Designing a minibinder against a chagasin domain protein

The target is a proteinase inhibitor I42 chagasin domain-containing protein from a Verrucomicrobiota bacterium.

Target sequence: MDCADPSRRLSNTCEDVAEYTFGVKDNGALVQVSRGAKVTIELNENPTTGYRWKISSIDEVFLLPEGDAFLSGDPKSPGAGGLRRFFFRAKGAGSTALTLINKRAWQSDDQAVGAFKLAIRILE

Starting binder: SEKLKKAIREELRYFFKDQKAAFRFKFKKYKSEEDFRKWLFKFLKNLVDNLLGEPLEEFNEVIKEVVEEIIEKLKQ

A model of the two together, with the target as the first chain:
């Protein structure tokens, strides 16, 4: 990393990558993000119920999925509720939409108990 | 059914993976691996019974398999 080297200022990777975080309050919203940005979606989960969030609809021309992780509300207590974090990279400029649903793995999608939808304008 | 047993096995593995730190903390509180095994089986049994909505003995072998997998991973 060339943070201390002025000759490398053409690179914007020196801790200047735009980051956006969205959650339940943003459900149904239209948001704007920079191309190349990291986008995180945080949604509540209670793992003892078996309901987990999953991506239901995504266009990978615009948004590249980069995995997910669970952030426990109590890292000393098995089964504590917490946040499921989904990671994306805003790849292509333009307009797209993302849908996640909250369901049990062994049930059909129409038995989902929740949905998260986000319209995203990715800026040049 | 075998399809449901496969799904429950994977759900228990996911449950552990997401909360490995919490299980490791709990594991370190026990002086005996056997006492932890007993606790863990009871914990996962209760979880599975709640997920299915009733106590079913036919999943006990799946639960035992996952219990041993978890213990082996925590010993590493």
């Amino acid at each position: 990393m060339d943070c201390a080297d002025p000759s490398r200022r053409l690179s914007n990777t020196c801790e200047d990558v735009a980051e956006y975080t969205f959650g339940v309050k943003d459900n149904g919203a239209l948001v704007q993000v920079s191309r190349g940005a990291k986008v995180t979606i945080e949604l509540n989960e209670n793992p003892t119920t078996g309901y987990r969030w999953k991506i239901s609809s995504i266009d990978e021309v615009f948004l590249l999925p980069e995995g997910d992780a669970f952030l426990s509300g109590d890292p000393k207590s098995p089964g504590a509720g917490g946040l499921r974090r989904f990671f994306f990279r805003a790849k292509g400029a333009g307009s797209t939409a993302l849908t996640l649903i909250n369901k049990r793995a062994w049930q059909s999608d129409d038995q989902a108990v929740g949905a998260f939808k986000l319209a995203i304008r990715i800026l040049e | 059914s075998e399809k449901l047993k496969k799904a429950i096995r994977e759900e228990l593995r996911y449950f552990f993976k997401d909360q490995k730190a919490a299980f490791r903390f709990k594991f370190k509180k026990y002086k005996s691996e056997e006492d932890f095994r007993k606790w863990l089986f009871k914990f996962l049994k209760n979880l599975v019974d709640n997920l299915l909505g009733e106590p079913l003995e036919e999943f006990n072998e799946v639960i035992k398999e996952v219990v041993e997998e978890i213990i082996e991973k925590l010993k590493q």

Every structure and outcome here is a computed prediction, and none is a laboratory measurement.

Q: What is I8M/F25Y likely to do to binding?

A: Likely enhance it. Both positions lie in the binder's first helix and keep their partners: M8 rests against target W106, and Y25 against target K76. Flexible methionine may fit the indole ring better, but the contacts do not explain the gain. This design becomes the running best.

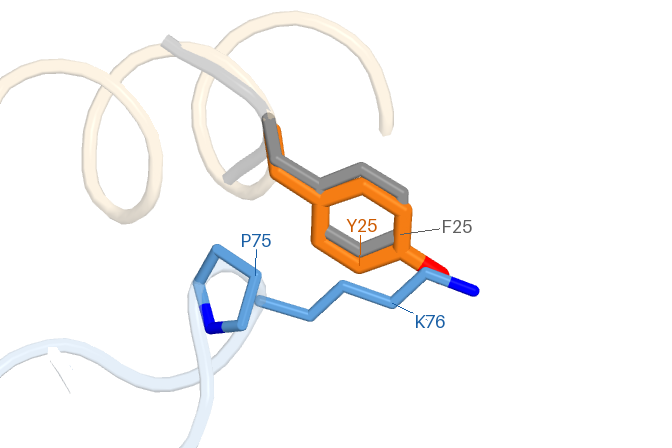
F25Y near target P75 and K76, with the old side chain gray, the new one orange and target residues blue. Dashes in these pictures mark polar contacts in a single prediction; the discussion ignores those that don't recur across predictions.

Q: What would you expect from applying E11L/D18I?

A: Expect much weaker binding, with no reliable placement of the binder. In the first helix, E11 forms a salt bridge with target R52 and touches target W106, while D18 pairs with target R84 and touches target F70. Hydrocarbon side chains cannot replace those charge pairs, which probably explains the loss. The running best stands.

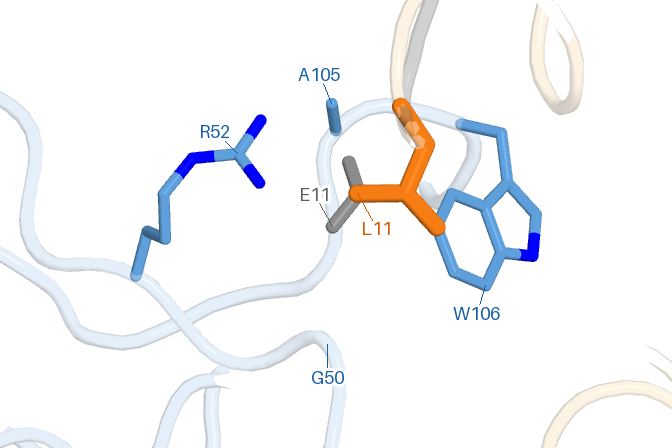
E11L, overlaid on the earlier pose, near target R52 and W106.

Q: True or false: E11D/L47V weakens predicted binding.

A: True, by a wide margin. D11 still pairs with target R52, but V47, in the second helix, only grazes target T48, where leucine sits snugly. Binder Q19 also loses touch with target F70 and G79. Both new side chains are shorter, so reach may matter even when charge is preserved. Neither is kept.

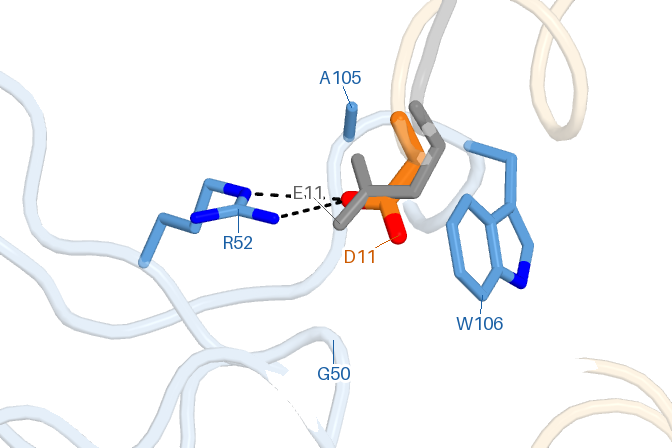
E11D near target R52 and W106.

Q: Could you say whether Y14R/F15Y favors binding?

A: No, it is predicted to be unfavorable. In the first helix, Y14 lies against target R52 and hydrogen bonds to target D68; arginine loses that bond and puts a positive charge beside R52. F15 covers target P47, T48 and G79, whereas Y15 trades G79 for P78 and bonds to its backbone. Charge repulsion may outweigh the new bond, and the pair is dropped.

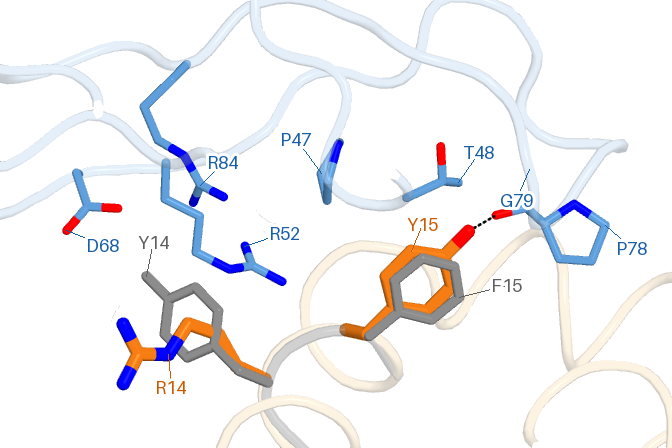
Y14R/F15Y near target P47, T48, R52, D68 and P78.

Q: How is Q19Y/F43Y likely to affect binding?

A: It likely enhances it. In the first helix, Y19 retains glutamine's packing on target P47, F70 and G79 and extends to S72, P78 and A80. It keeps a hydrogen bond to the target backbone at A80 but gives up the one at G79. In the second helix, Y43 stays against target P78 and adds a bond to its backbone. Broader coverage and that extra anchor may both help. This is the new running best.

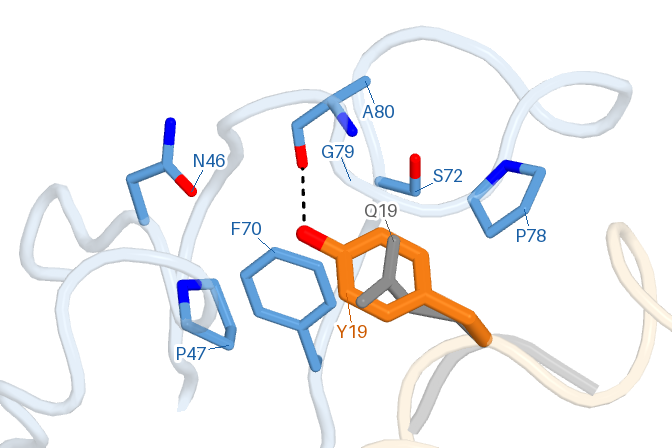
Q19Y near target P47, F70, S72 and P78 to A80.

Q: What would you expect if E11Q/D18M were introduced?

A: Expect far weaker binding. Q11 still touches target W106 and bonds to the backbone of target P47, but loses the salt bridge to R52. M18 lies on target P47 and F70, without the bridges D18 now makes to both R52 and R84. Neutral contacts seem a poor substitute beside these arginines, and the running best is unchanged.

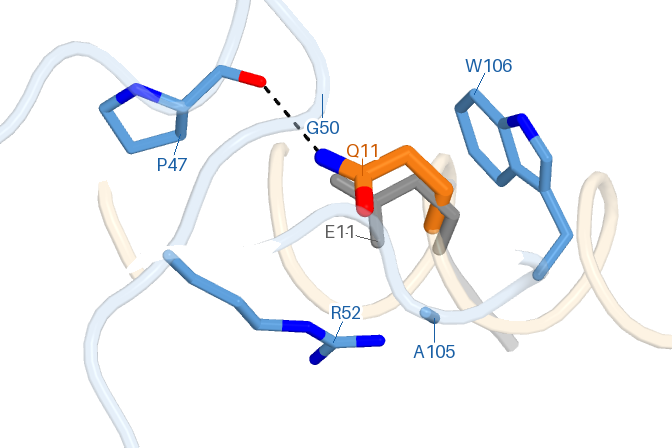
E11Q near target P47, R52 and W106.

Q: True or false: E11K/Y14L makes a weaker binder in the model.

A: True, far weaker, and no trustworthy bound arrangement emerges. Y14 only brushes target R52 in the running best, so the likelier cause is lysine, which replaces that arginine's acidic partner with another positive charge. Both mutations are discarded.

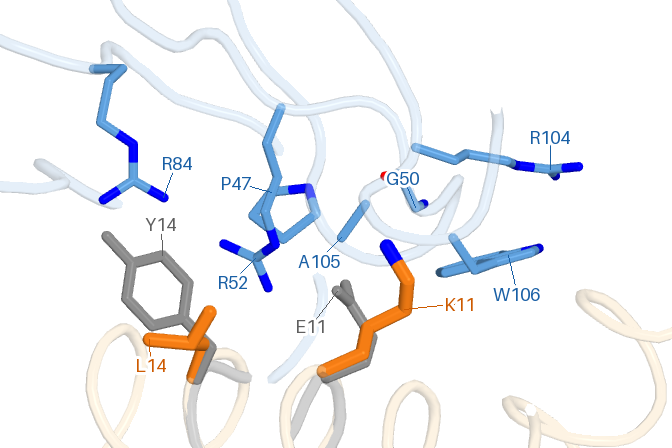
E11K/Y14L, overlaid on the earlier pose, near target R52, R84 and W106.

Q: Is A22S/L47A a favorable change?

A: No, it is predicted to be strongly unfavorable. A22, in the first helix, nestles against the target loop at K76, S77 and P78, and its backbone hydrogen bonds to that of target P75. Serine keeps the packing but loses the bond. Binder A47, meanwhile, appears too short to hold onto target T48. Either loss could matter, and neither mutation is kept.

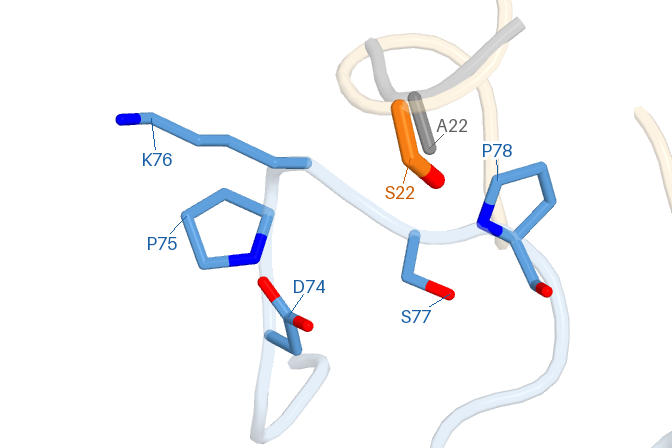
A22S beside the target loop from D74 to P78.

Q: What is L4V/L47F likely to do to binding?

A: Likely diminish it greatly. Near the start of the first helix, L4 reaches target W106, while the shorter valine has no lasting contact. Binder M8 loses W106 too. F47 still meets target T48, so the exposed tryptophan is the more visible problem, though a poor fit of the new ring remains possible. The running best stays.

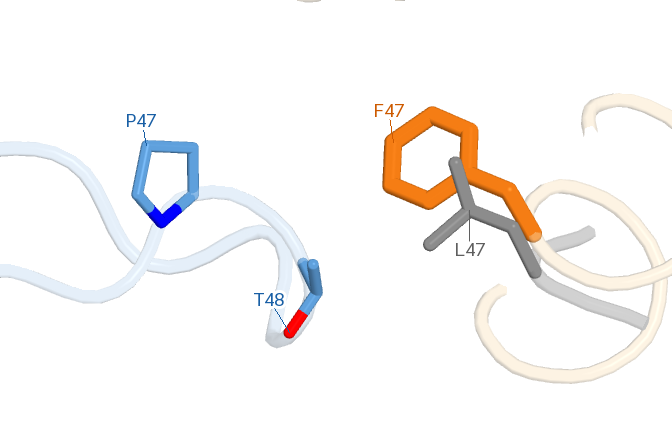
L47F near target P47 and T48.

Q: What would you expect from D18K/L47H?

A: Expect much weaker binding, without a dependable model of the complex. Lysine brings a positive charge to where D18 bridges target R52 and R84, and histidine puts a polar ring where leucine meets target T48. Repulsion is a plausible cause, although histidine may contribute. The pair is rejected.

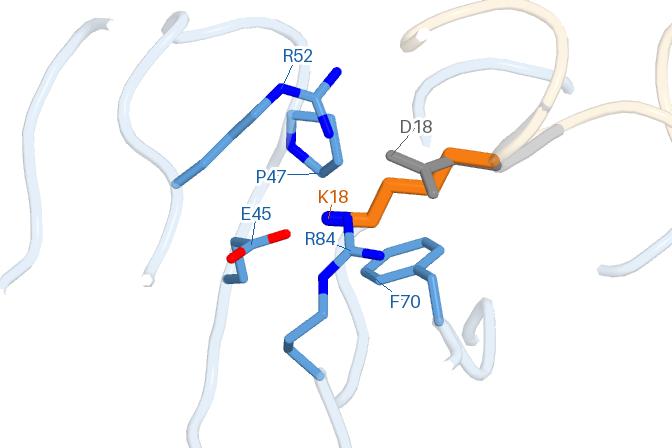
D18K, overlaid on the earlier pose, near target E45, R52, F70 and R84.

Q: True or false: Y14D/K26Q weakens predicted binding.

A: False, the prediction is stronger. In the first helix, Q26 exchanges lysine's packing on target P78 for a hydrogen bond to the backbone of target K76. D14, like the tyrosine, hardly meets target R52. The new bond may help, as may a more negative binder facing the target's basic residues. This design becomes the running best.

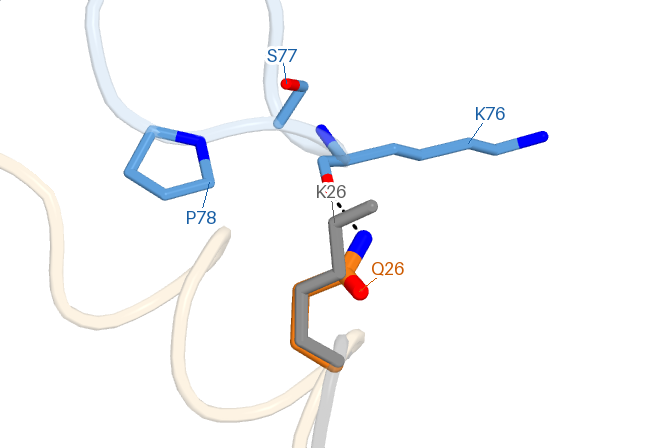
K26Q near target K76, S77 and P78.

Q: Could you say whether L4F/L51N favors binding?

A: No, the prediction is unfavorable. F4 touches target W106, as leucine does. In the second helix, L51 spans target T49 and W106; asparagine keeps W106 and bonds to the backbone of target T48, but loses T49. A polar amide may suit this patch less well than leucine, or F4 may be too bulky. Neither carries forward.

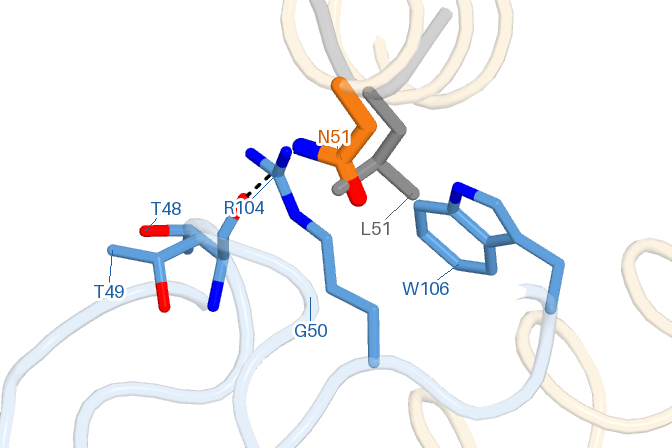
L51N near target T48, T49 and W106.

Q: How is F15A/D18T likely to affect binding?

A: It likely diminishes it sharply. Alanine gives up the ring's contact with target P47 and T48 and merely skims R52. T18 touches target P47 and F70 but forms neither of aspartate's salt bridges. The design seems to lose hydrophobic packing and charge pairing together, so the running best holds.

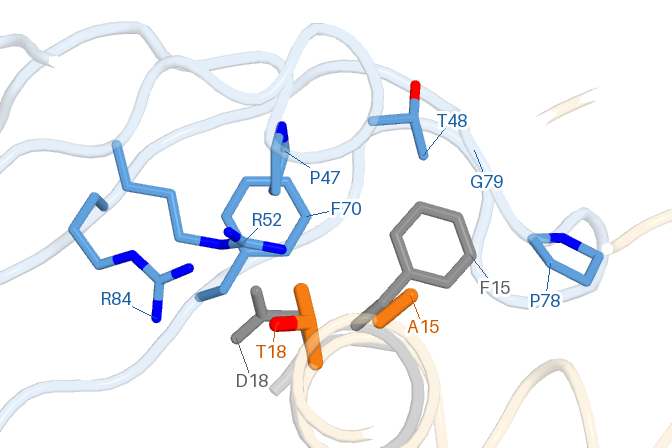
F15A/D18T near target P47, T48, R52, F70 and R84.

Q: What would you expect if M8S/Y43F were applied?

A: Expect far weaker binding. The small, polar S8 no longer holds target W106, and binder L4 and E11 lose that ring as well. F43 stays on target P78 but lacks the hydroxyl that bonds to its backbone. Two separate anchors appear to loosen, and both mutations are dropped.

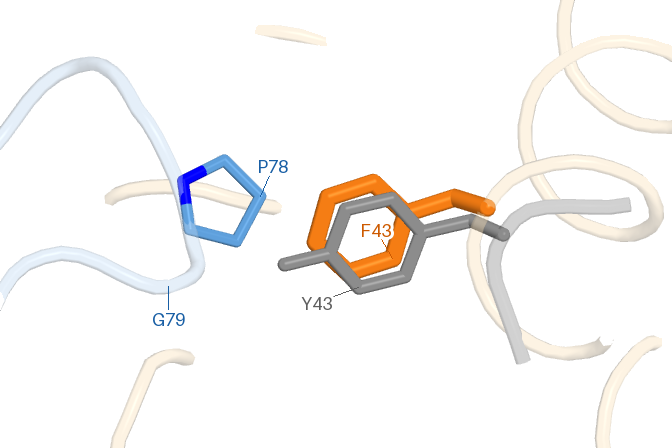
Y43F near target P78 and G79.

Q: True or false: D14L/L47Y weakens predicted binding.

A: True, and greatly, despite added contacts. L14 settles against target R52, and binder Y47 keeps target T48 while bonding to the backbone of target P47. Binder E11, however, stops packing against R52. Losing a negative charge or crowding T48 might be responsible, but the contacts give no clear explanation. The running best remains.

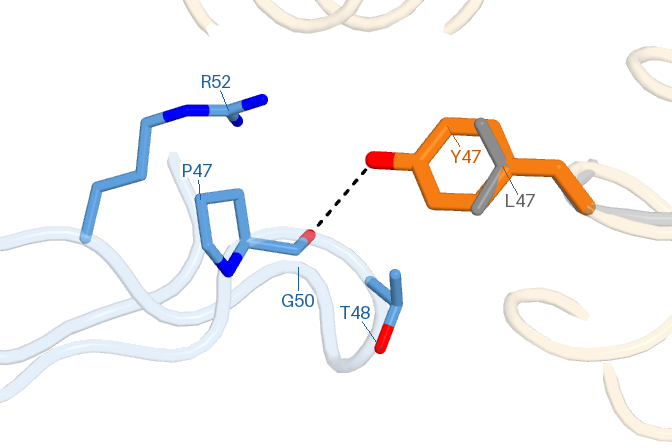
L47Y near target P47, T48 and R52.

Q: Is M8R/Y19Q a favorable change?

A: No, it is predicted to be very unfavorable. R8 still lies on target W106, but binder E11 loses its salt bridge to target R52, perhaps disturbed by the new positive charge. Tyrosine's broad footprint shrinks to Q19 touching target P78 and bonding to the backbone of G79. Neither mutation is kept.

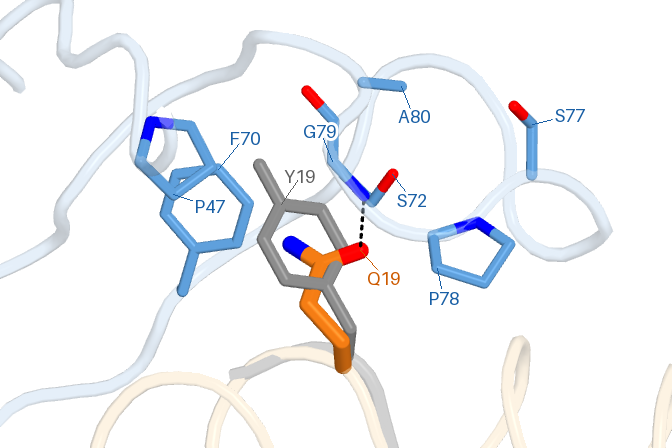
Y19Q near target P47, F70, S72 and P78 to A80.

The best design overall carries I8M/Y14D/Q19Y/F25Y/K26Q/F43Y. It is predicted to bind far better than the starting binder, with a confidently modelled interface.

Final binder: SEKLKKAMREELRDFFKDYKAAFRYQFKKYKSEEDFRKWLFKYLKNLVDNLLGEPLEEFNEVIKEVVEEIIEKLKQ

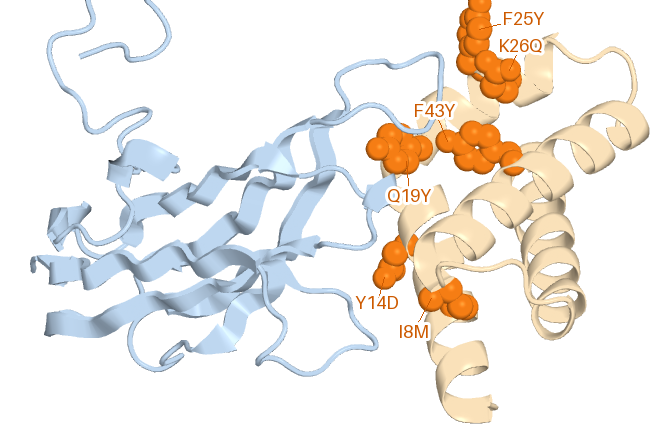
The final complex, with the target pale blue, the binder pale orange and side chains that differ from the start as orange spheres.

Because mutations come in pairs, each position's role is inferred. The predictions favor acidic side chains facing target R52 and R84, namely binder E11 and D18. They also favor hydrophobic cover for target W106 from binder L4, M8 and L51, and for target P47 and T48 from binder F15, with L47 also on T48. Every design that replaces binder E11, D18 or L47 fares far worse.

Along the target loop from P75 to A80, the predictions favor packing combined with hydrogen bonds to the backbone. Binder Y19 supplies a broad ring, A22 a small side chain that fits close, and Y43 and Q26 polar tips, while F23 and Y25 add aromatic contact.

The predictions argue against positive charge near the target's arginines, small side chains beside its W106, and shrinking or enlarging the binder's L47. An added hydrogen bond does not by itself promise better predicted binding, especially when a salt bridge or hydrophobic contact is lost along the way.